# Designing an antibody Fv against a YheU family protein

The site on this YheU family protein, from an unclassified Marinobacterium, poses a problem of mixed chemistry. Acidic and basic side chains sit close together on a helix, beside exposed backbone groups and nonpolar residues. A binder has to cover this surface while compensating the polar groups for the water they lose.

Target sequence: MIVPANMLSDDALRGMIEEFVTRDGTDYGEQEVSLEERVEEVREQILTGKALIMFDSKTETTTIIPAEDLAKIQQQNAEQASE

Starting Fv: VH: QVQLVQSGAEVKKPGSSVKVSCKASGYSSGRYNIHWVRQAPGQGLEWIGYIYLYKGTTEYNQKFKDKATITADESTNTAYMELSSLRSEDTAVYYCARQVGVLDYWGQGTLVTVSS VL: DIQMTQSPSTLSASVGDRVTITCSASSSVALLHWYQQKPGKAPKLLIYTASTLESGVPARFSGSGSGTEFTLTISSLQPDDFATYYCHQSDGGRFTFGQGTKVEVK

Backbone model:
């Protein structure tokens, strides 16, 4: 489920991030936020552990989520299981 | 091969400062974090902070925010940590470690001894 | 900040023993790693993301767990395995080590 960042080459990591940041279209701002700037912001978050690379085995797709979102989901699941 | 080499051991007096270096080789882009971790004699590992070499972005453990200053020279792949207002409690081995998701490569450690 | 508590703090064992070390987190953790440290040496990464073995680490080491409870297991202790072991979490850019577990000769 979680894909560790250190298992990816620099090129593979960049390619995955580029695909992710272009998935939902362009920046809505009137300023030009370059693809490179968006890629670097996401890269830093992944490298520090602020964002996680997630693989969905059912759809065979990857996505990137904030680490706190996974922790919240795990906490909610644990609370439901105890009921 | 990624290798981190730290500067040599230091003996300092209370109230002085010290600057420890950590040079990374085998990686050219600066797109990784360098962390600083200390270990006082007989104690566990304690996280100080990190720098993202490519952008110079830093974050610190709140405990060390007034003690440590982390900088880098991305052209030489070298990170630095300066410890100020040294006290005997700052006697420890100081490690640097590379992060690409996980702390996978560690420097050899730098012993800083603060003696009155 | 997430607090990490290891158990036991010290463990006496003989070569060939099965050794189990636990790490408990104060809240759910996604990025949990295990390190080995020998006296006078830097820590060495053993296991990352709870269960993935680092390259070059012997297969007798294994990791498991999720959420708040994690274990490191050495299936048959070898002389080279007498060391101190640390768990480490890196979630959300906050970095916390467990207090360590010393595995020493019985």

Every structure and outcome here is computed, and none rests on a binding measurement. Binder residues carry H: for the heavy chain or L: for the light chain and are numbered sequentially along each chain. Unprefixed residues belong to the target. Each variant is made from, and compared with, the incumbent, the best design so far.

## Heavy-chain loops and the light-chain flank

Variant 1 combines H:R31E in CDR-H1 with H:K55N in CDR-H2. H:Arg31 forms salt bridges with Glu36 and Glu40 while lying against the like-charged Arg43, and H:Lys55 pairs with Glu44. The variant is a far poorer predicted binder, and the starting design stays. It cannot be placed reliably on the target, so its contacts are unknown. Removing positive charge opposite the glutamates is a plausible cause, though neither replacement is tested alone.

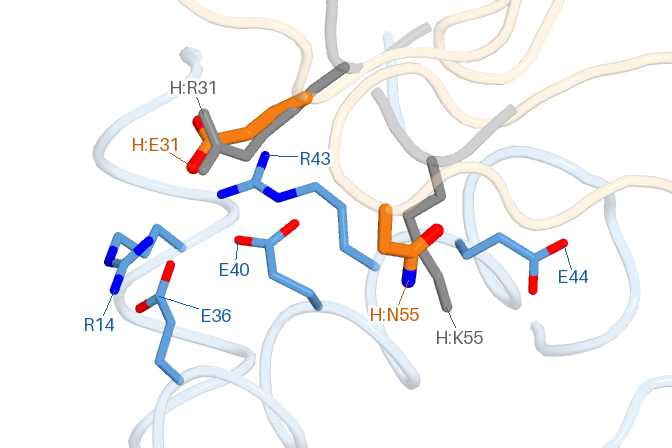
H:R31E and H:K55N near Glu36, Glu40, Arg43 and Glu44, with old side chains gray, new ones orange and target residues blue. The close-ups each come from a single predicted structure, whose polar contacts are dashed; a bond that most other predictions lack is treated as absent in the text.

Variant 2 makes H:Y54F in CDR-H2 and L:L31V in CDR-L1. H:Tyr54 rests against Glu40, and L:Leu31 against Gly49 and Leu52. The pair outperforms the start in silico and becomes the incumbent. H:Phe54 keeps the Glu40 contact without a hydroxyl, while L:Val31 retains Leu52. H:Asp104 gains a hydrogen bond to Asn6 and L:Ala30 reaches Ala67, but L:Tyr48 leaves Met7 and L:Gly92 loses its backbone bond to Gly49. The smaller side chains may let the Fv settle differently, with the credit unresolved between them.

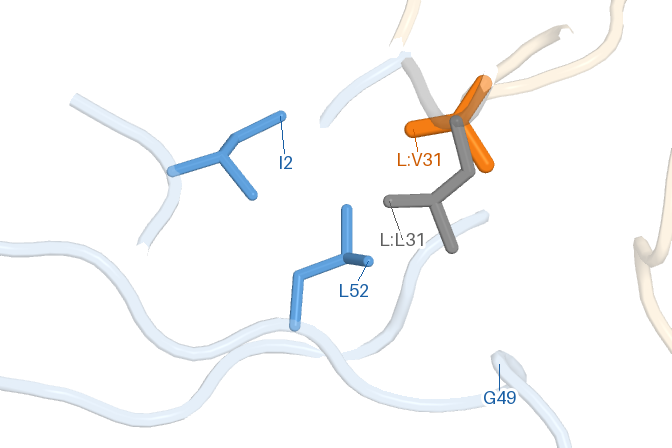
L:L31V with target Ile2, Gly49 and Leu52.

## Around Leu47, Thr48 and Gly49

Variant 3 is H:Q99L in CDR-H3, where the glutamine lies against Leu47 and Thr48 and hydrogen-bonds to the Thr48 backbone. It underperforms by a wide margin in silico and is dropped. No dependable binding geometry emerges. Carbonyls at the end of a helix often lack partners within it, and the inability of leucine to donate a side-chain hydrogen bond probably matters here.

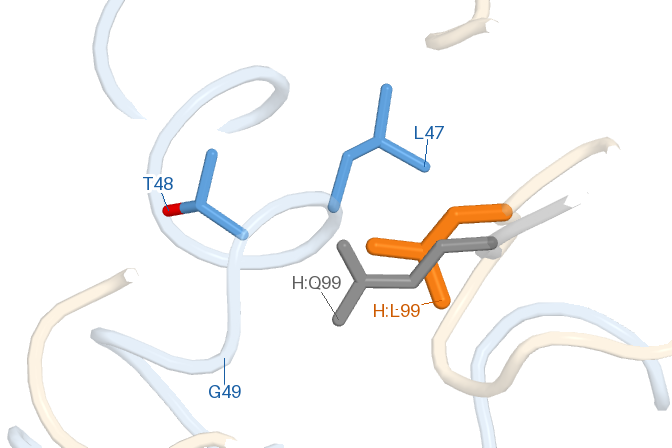
H:Q99L with target Leu47, Thr48 and Gly49.

Variant 4 pairs L:A30H in CDR-L1 with L:S90Y in CDR-L3. L:Ala30 contacts Ala67 and Ala71, while L:Ser90 only grazes Thr48 and Gly49. The result is a poorer predicted binder, and neither replacement is kept. L:His30 meets Leu52, Ala67 and Leu70, and L:Tyr90 covers Gly49. These added contacts do not explain the decline, although either ring might be awkward to accommodate.

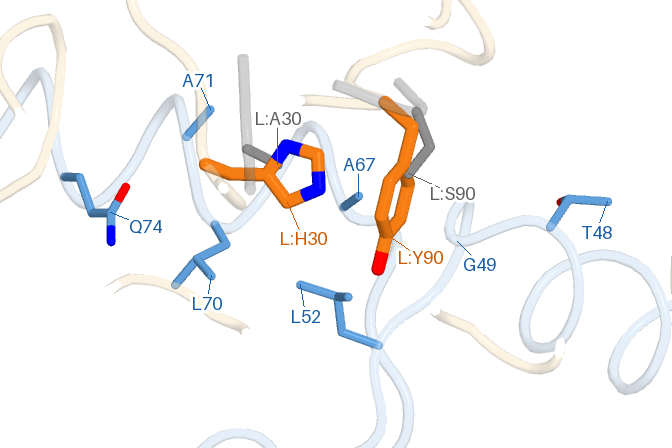
L:A30H and L:S90Y with target Thr48, Gly49, Leu52, Ala67, Leu70 and Ala71.

Variant 5, H:N33H, changes a CDR-H1 residue at the edge of contact with Leu47 and Thr48. It underperforms in silico, leaving the incumbent in place. The histidine sits against Thr48, but H:Thr57 loses its hydrogen bond to Glu44. The larger side chain may shift how the neighboring loop meets the helix.

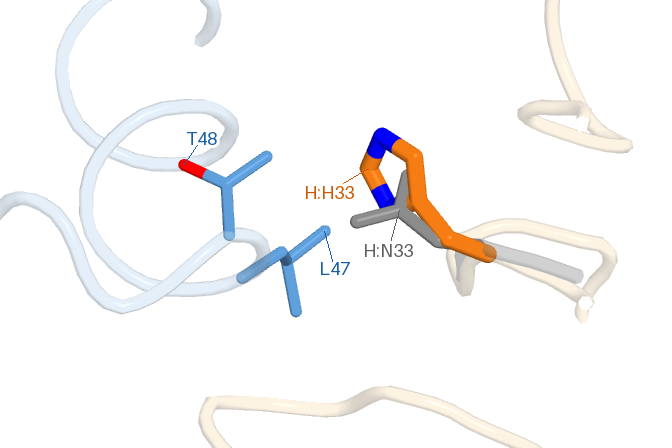
H:N33H beside target Leu47 and Thr48.

Variant 6 combines H:R31E with H:V100L in CDR-H3. H:Arg31 pairs with Glu40 alongside Arg43, and H:Val100 nestles among Ala5, Asn6 and Leu47. This is a much poorer predicted binder and is set aside. H:Glu31 forms salt bridges with Arg14 and Arg43, plus a backbone hydrogen bond with Arg43, but now lies near the like-charged Glu40. H:Leu100 loses Ala5, and H:Thr57 loses its bond to Glu44. Charge repulsion, a worse nonpolar fit or both could outweigh the new pairings.

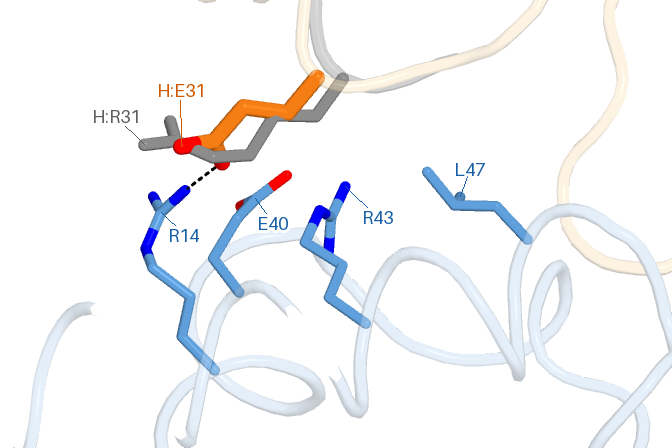
H:R31E among target Arg14, Glu40, Arg43 and Leu47.

Variant 7 joins H:Q99V to the framework replacement L:Y48L. The glutamine contacts Leu47 and bonds to the Thr48 backbone, and the tyrosine lies against Pro4. In silico, the variant underperforms heavily and is discarded. H:Val99 scarcely reaches Leu47, whereas L:Leu48 keeps Pro4. H:Tyr50 gains a hydrogen bond to Glu44, and L:Ala30 leaves Ala67. Given variant 3, the missing glutamine amide is the likelier cause, though the framework change may contribute.

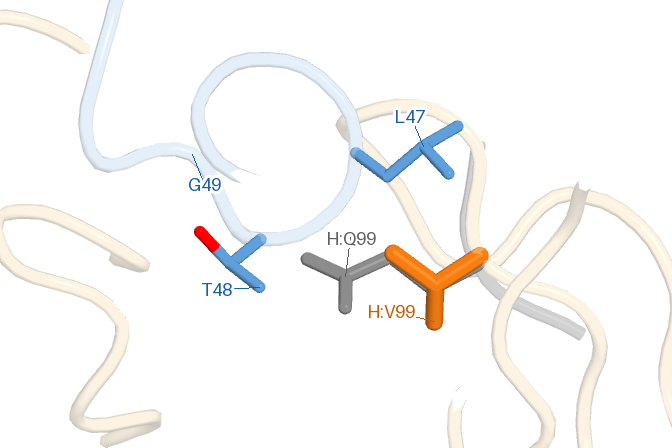
H:Q99V with target Leu47, Thr48 and Gly49.

## CDR-H2 and the helix face at Glu40 and Glu44

Variant 8 carries H:Y52W and L:S90T. H:Tyr52 hydrogen-bonds to Glu40 and lays its ring against Glu44 and Leu47, while L:Ser90 brushes Thr48 and Gly49. A far poorer predicted binder results, and the incumbent stands. The modelled complex is too uncertain to assign contacts. Tryptophan is bulkier and lacks the tyrosine hydroxyl, which could spoil the fit, but an effect of the threonine cannot be excluded.

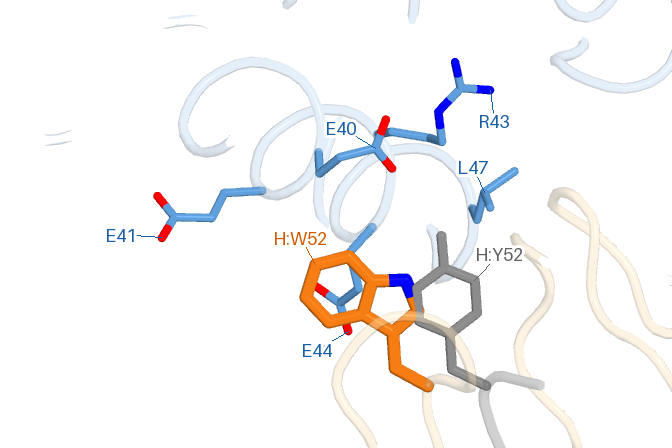
H:Y52W with target Glu40, Glu41, Arg43, Glu44 and Leu47.

Variant 9 makes H:Y52R alone, replacing the same tyrosine between Glu40, Glu44 and Leu47. It underperforms in silico and is not retained. The arginine forms a salt bridge with Glu44 but gives up Glu40 and Leu47. H:Phe54 also leaves Glu40, and the H:Thr57 bond to Glu44 disappears. Complementary charge apparently cannot make up for the ring and hydroxyl at this position.

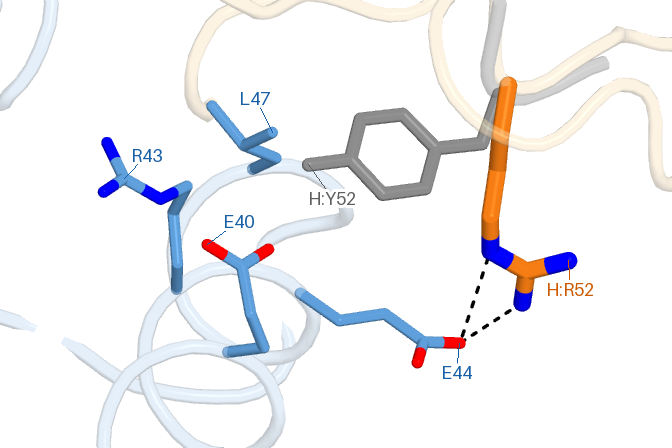
H:Y52R with target Glu40, Arg43, Glu44 and Leu47.

Variant 10, H:T57K, replaces the CDR-H2 threonine that hydrogen-bonds to Glu44. It is a better predicted binder and takes over as the incumbent. The lysine forms a salt bridge with the same glutamate, with no other contact changes. The benefit probably comes from adding charge attraction while leaving the H:Tyr52 contacts intact.

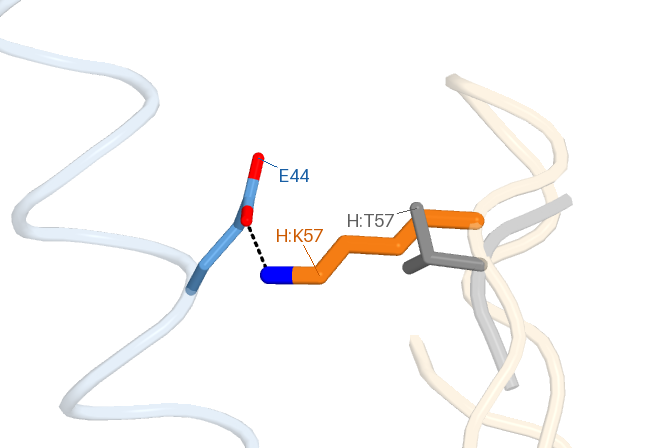
H:T57K opposite target Glu44.

## CDR-H3, the light chain and the target's N-terminal segment

Variant 11 introduces H:V100N where the valine contacts Ala5, Asn6 and Leu47. It greatly underperforms the incumbent in silico, so valine stays. The asparagine keeps Asn6 and Leu47 but loses Ala5. H:Lys55 disengages from Glu40 and Glu44, and H:Asp104 loses its hydrogen bond to Asn6. H:Glu59 pairs with Lys50, while H:Lys57 presses against Glu44 and approaches the like-charged Lys50. A polar amide probably suits this largely nonpolar niche poorly.

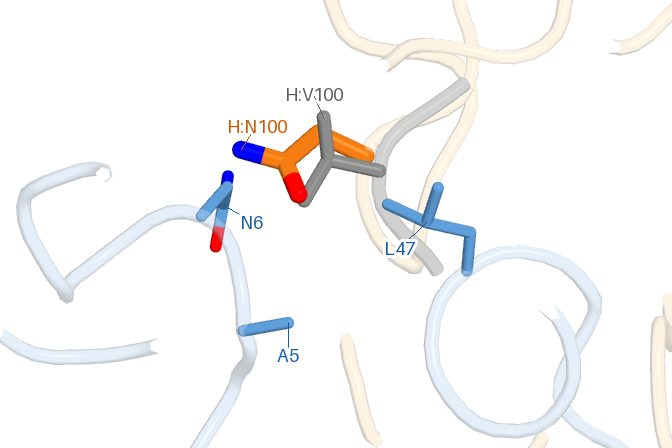
H:V100N with target Ala5, Asn6 and Leu47.

Variant 12 combines L:T49L in CDR-L2 with L:G93N in CDR-L3. The threonine contacts Ile2, and the glycine only skims Lys50. Together the replacements give a better predicted binder, and both are carried forward. L:Leu49 spans Ile2 and the strand residue Leu52. L:Asn93 remains marginal to Lys50, but L:Ser90 gains a hydrogen bond to the Thr48 backbone. Broader hydrophobic contact, a less flexible CDR-L3 or both could be responsible.

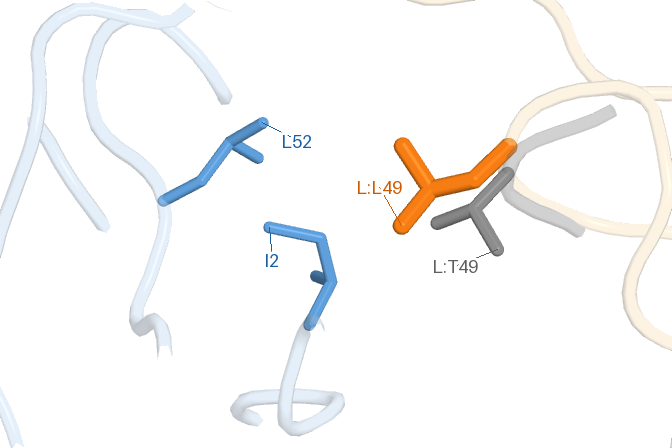
L:T49L beside target Ile2 and Leu52.

Variant 13 makes H:Q99L and L:A30V. In this incumbent, H:Gln99 bonds to the backbone of Leu47 and Thr48, and L:Ala30 touches Ala67. The variant is a far poorer predicted binder and is dropped. H:Leu99 contacts Leu47 and Thr48 without the hydrogen bonds, and L:Val30 adds Leu70. H:Asn33, H:Lys57 and H:Val102 gain contacts, but H:Tyr50 leaves Thr48, H:Tyr52 leaves Glu44 and H:Lys55 loses its salt bridge. Although L:Val30 may share the blame, this again suggests that nonpolar contact cannot replace the amide.

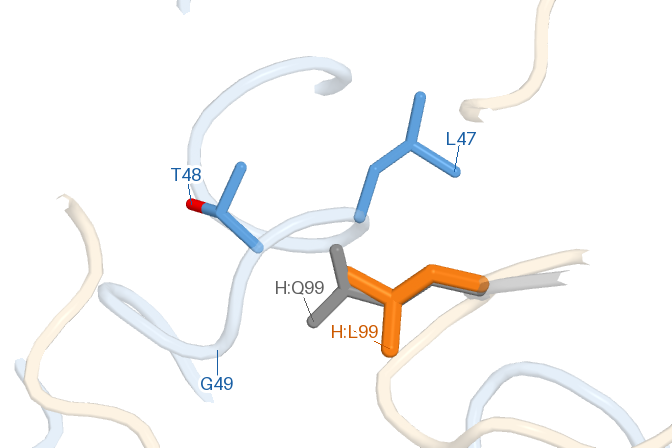
H:Q99L beside target Leu47, Thr48 and Gly49.

Variant 14 pairs L:A30V with the reversion L:N93G. The alanine rests on Ala67, and the asparagine lightly touches Lys50. It underperforms sharply in silico, and the incumbent remains. L:Val30 meets Ala71 instead, L:Gly93 stays at the fringe of Lys50, and L:Ser90 loses its bond to Thr48. That fits an indirect role for L:Asn93 in shaping the loop, but the valine's bulk is another possible cause.

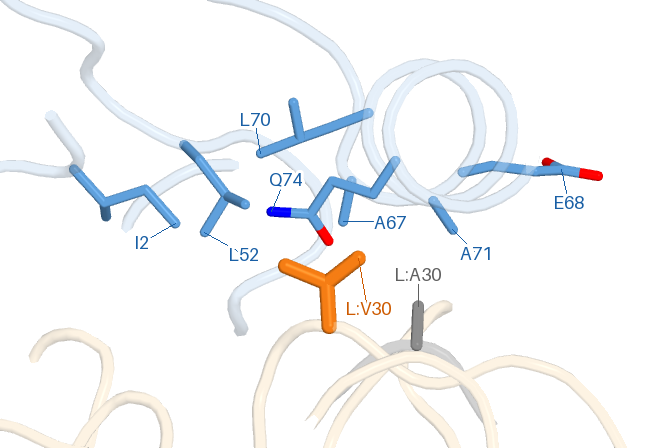
L:A30V with target Leu52, Ala67, Leu70 and Ala71.

Variant 15, L:E54M, alters a CDR-L2 residue with no consistent target contact. It performs about the same in silico and is not adopted. The methionine just reaches Met7. H:Arg31 gains a salt bridge with Glu36 and L:Tyr48 meets Ile2, while H:Ser29 loses its hydrogen bond to Asp10. The position seems too peripheral for this replacement to matter.

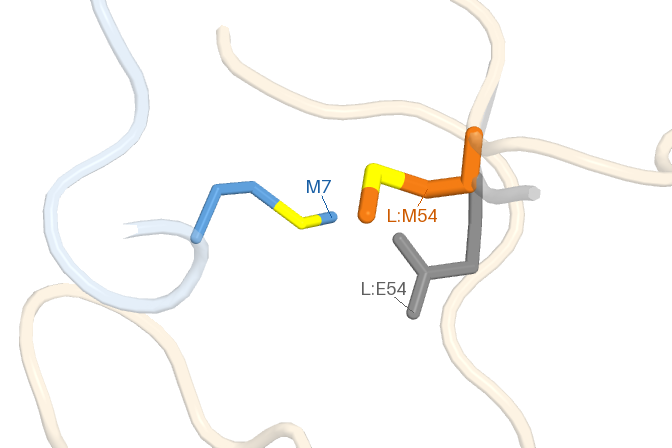
L:E54M near target Met7.

Variant 16 combines H:V100N with the reversion L:V31L. H:Val100 contacts Ala5, Asn6 and Leu47, while L:Val31 only grazes Gly49 and Ala67. The outcome is a much poorer predicted binder, and both valines stay. L:Leu31 makes fuller contact with Gly49 and Ala67, but H:Asn100 loses Ala5. H:Asp104 no longer lies against Asn6, L:Ala30 leaves Ala67 and L:Ser90 loses its backbone bond. The asparagine could account for much of the decline, so the leucine's share is unclear.

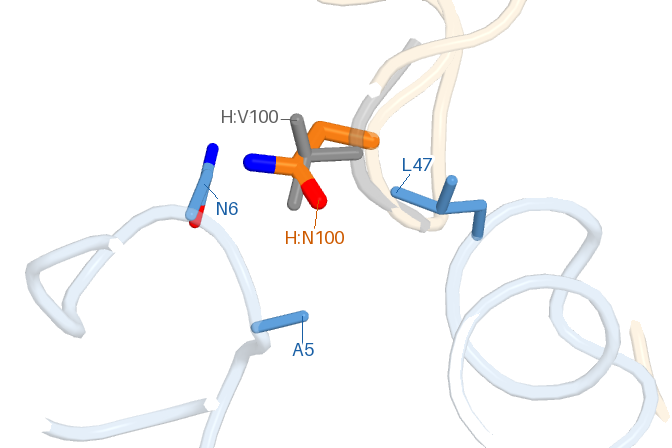
H:V100N among target Ala5, Asn6 and Leu47.

Variant 17 makes H:V100N alone, at the same contact with Ala5, Asn6 and Leu47. It underperforms the incumbent in silico and is not kept. This time the asparagine retains all those neighbors, though H:Tyr50 loses Thr48. Losing Ala5 therefore cannot be the whole explanation at this position, and the cost of partly burying an amide is a more consistent one.

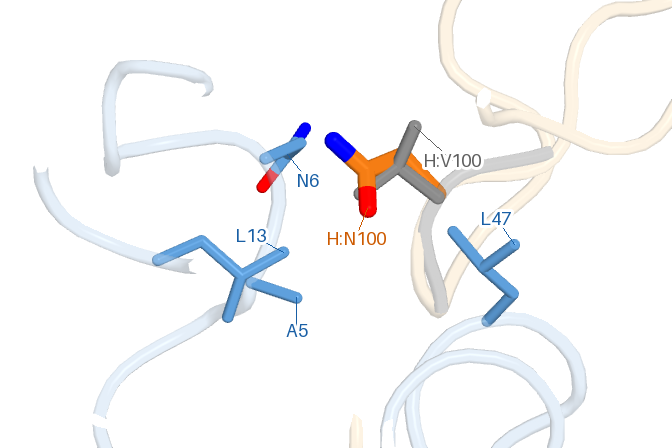
H:V100N with target Ala5, Asn6, Leu13 and Leu47.

## The interface as a whole

The best design is variant 12, which carries H:Y54F, H:T57K, L:L31V, L:T49L and L:G93N. It is a far better predicted binder than the start, and its modelled interface is of moderate confidence.

Final Fv: VH: QVQLVQSGAEVKKPGSSVKVSCKASGYSSGRYNIHWVRQAPGQGLEWIGYIYLFKGKTEYNQKFKDKATITADESTNTAYMELSSLRSEDTAVYYCARQVGVLDYWGQGTLVTVSS VL: DIQMTQSPSTLSASVGDRVTITCSASSSVAVLHWYQQKPGKAPKLLIYLASTLESGVPARFSGSGSGTEFTLTISSLQPDDFATYYCHQSDGNRFTFGQGTKVEVK

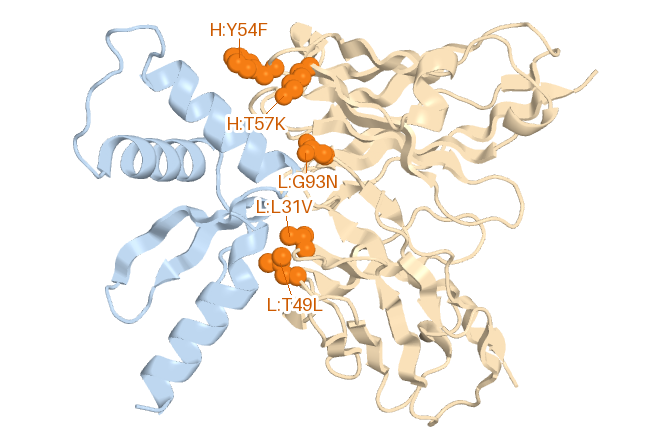
The final complex, with the target pale blue, the binder pale orange and side chains that differ from the start as orange spheres.

At the center of the site, the predictions favor polar groups facing the target backbone and compact nonpolar contact beside them. H:Gln99 supplies an amide for the Leu47 and Thr48 backbone, supported by hydrogen bonds from H:Gly101 and L:Ser90. H:Val100 fills the niche among Ala5, Asn6 and Leu47.

Along the acidic helix face, they favor tyrosine at H:52 and lysine at H:57. Keeping H:Arg31 and H:Lys55 positive also looks preferable, though that evidence comes from paired replacements. The same caution applies to phenylalanine at H:54 and to the light chain, where the favored combination is leucine at L:49 against Ile2 and Leu52, small residues at L:30, L:31 and L:90, and asparagine at L:93.

The predictions disfavor aliphatic residues at H:99, asparagine at H:100, histidine at H:33 and arginine at H:52. Against this target, an added salt bridge or nonpolar contact is most likely to improve predicted binding when it preserves the hydrogen bonds of H:Gln99 and H:Tyr52 and the fit of H:Val100.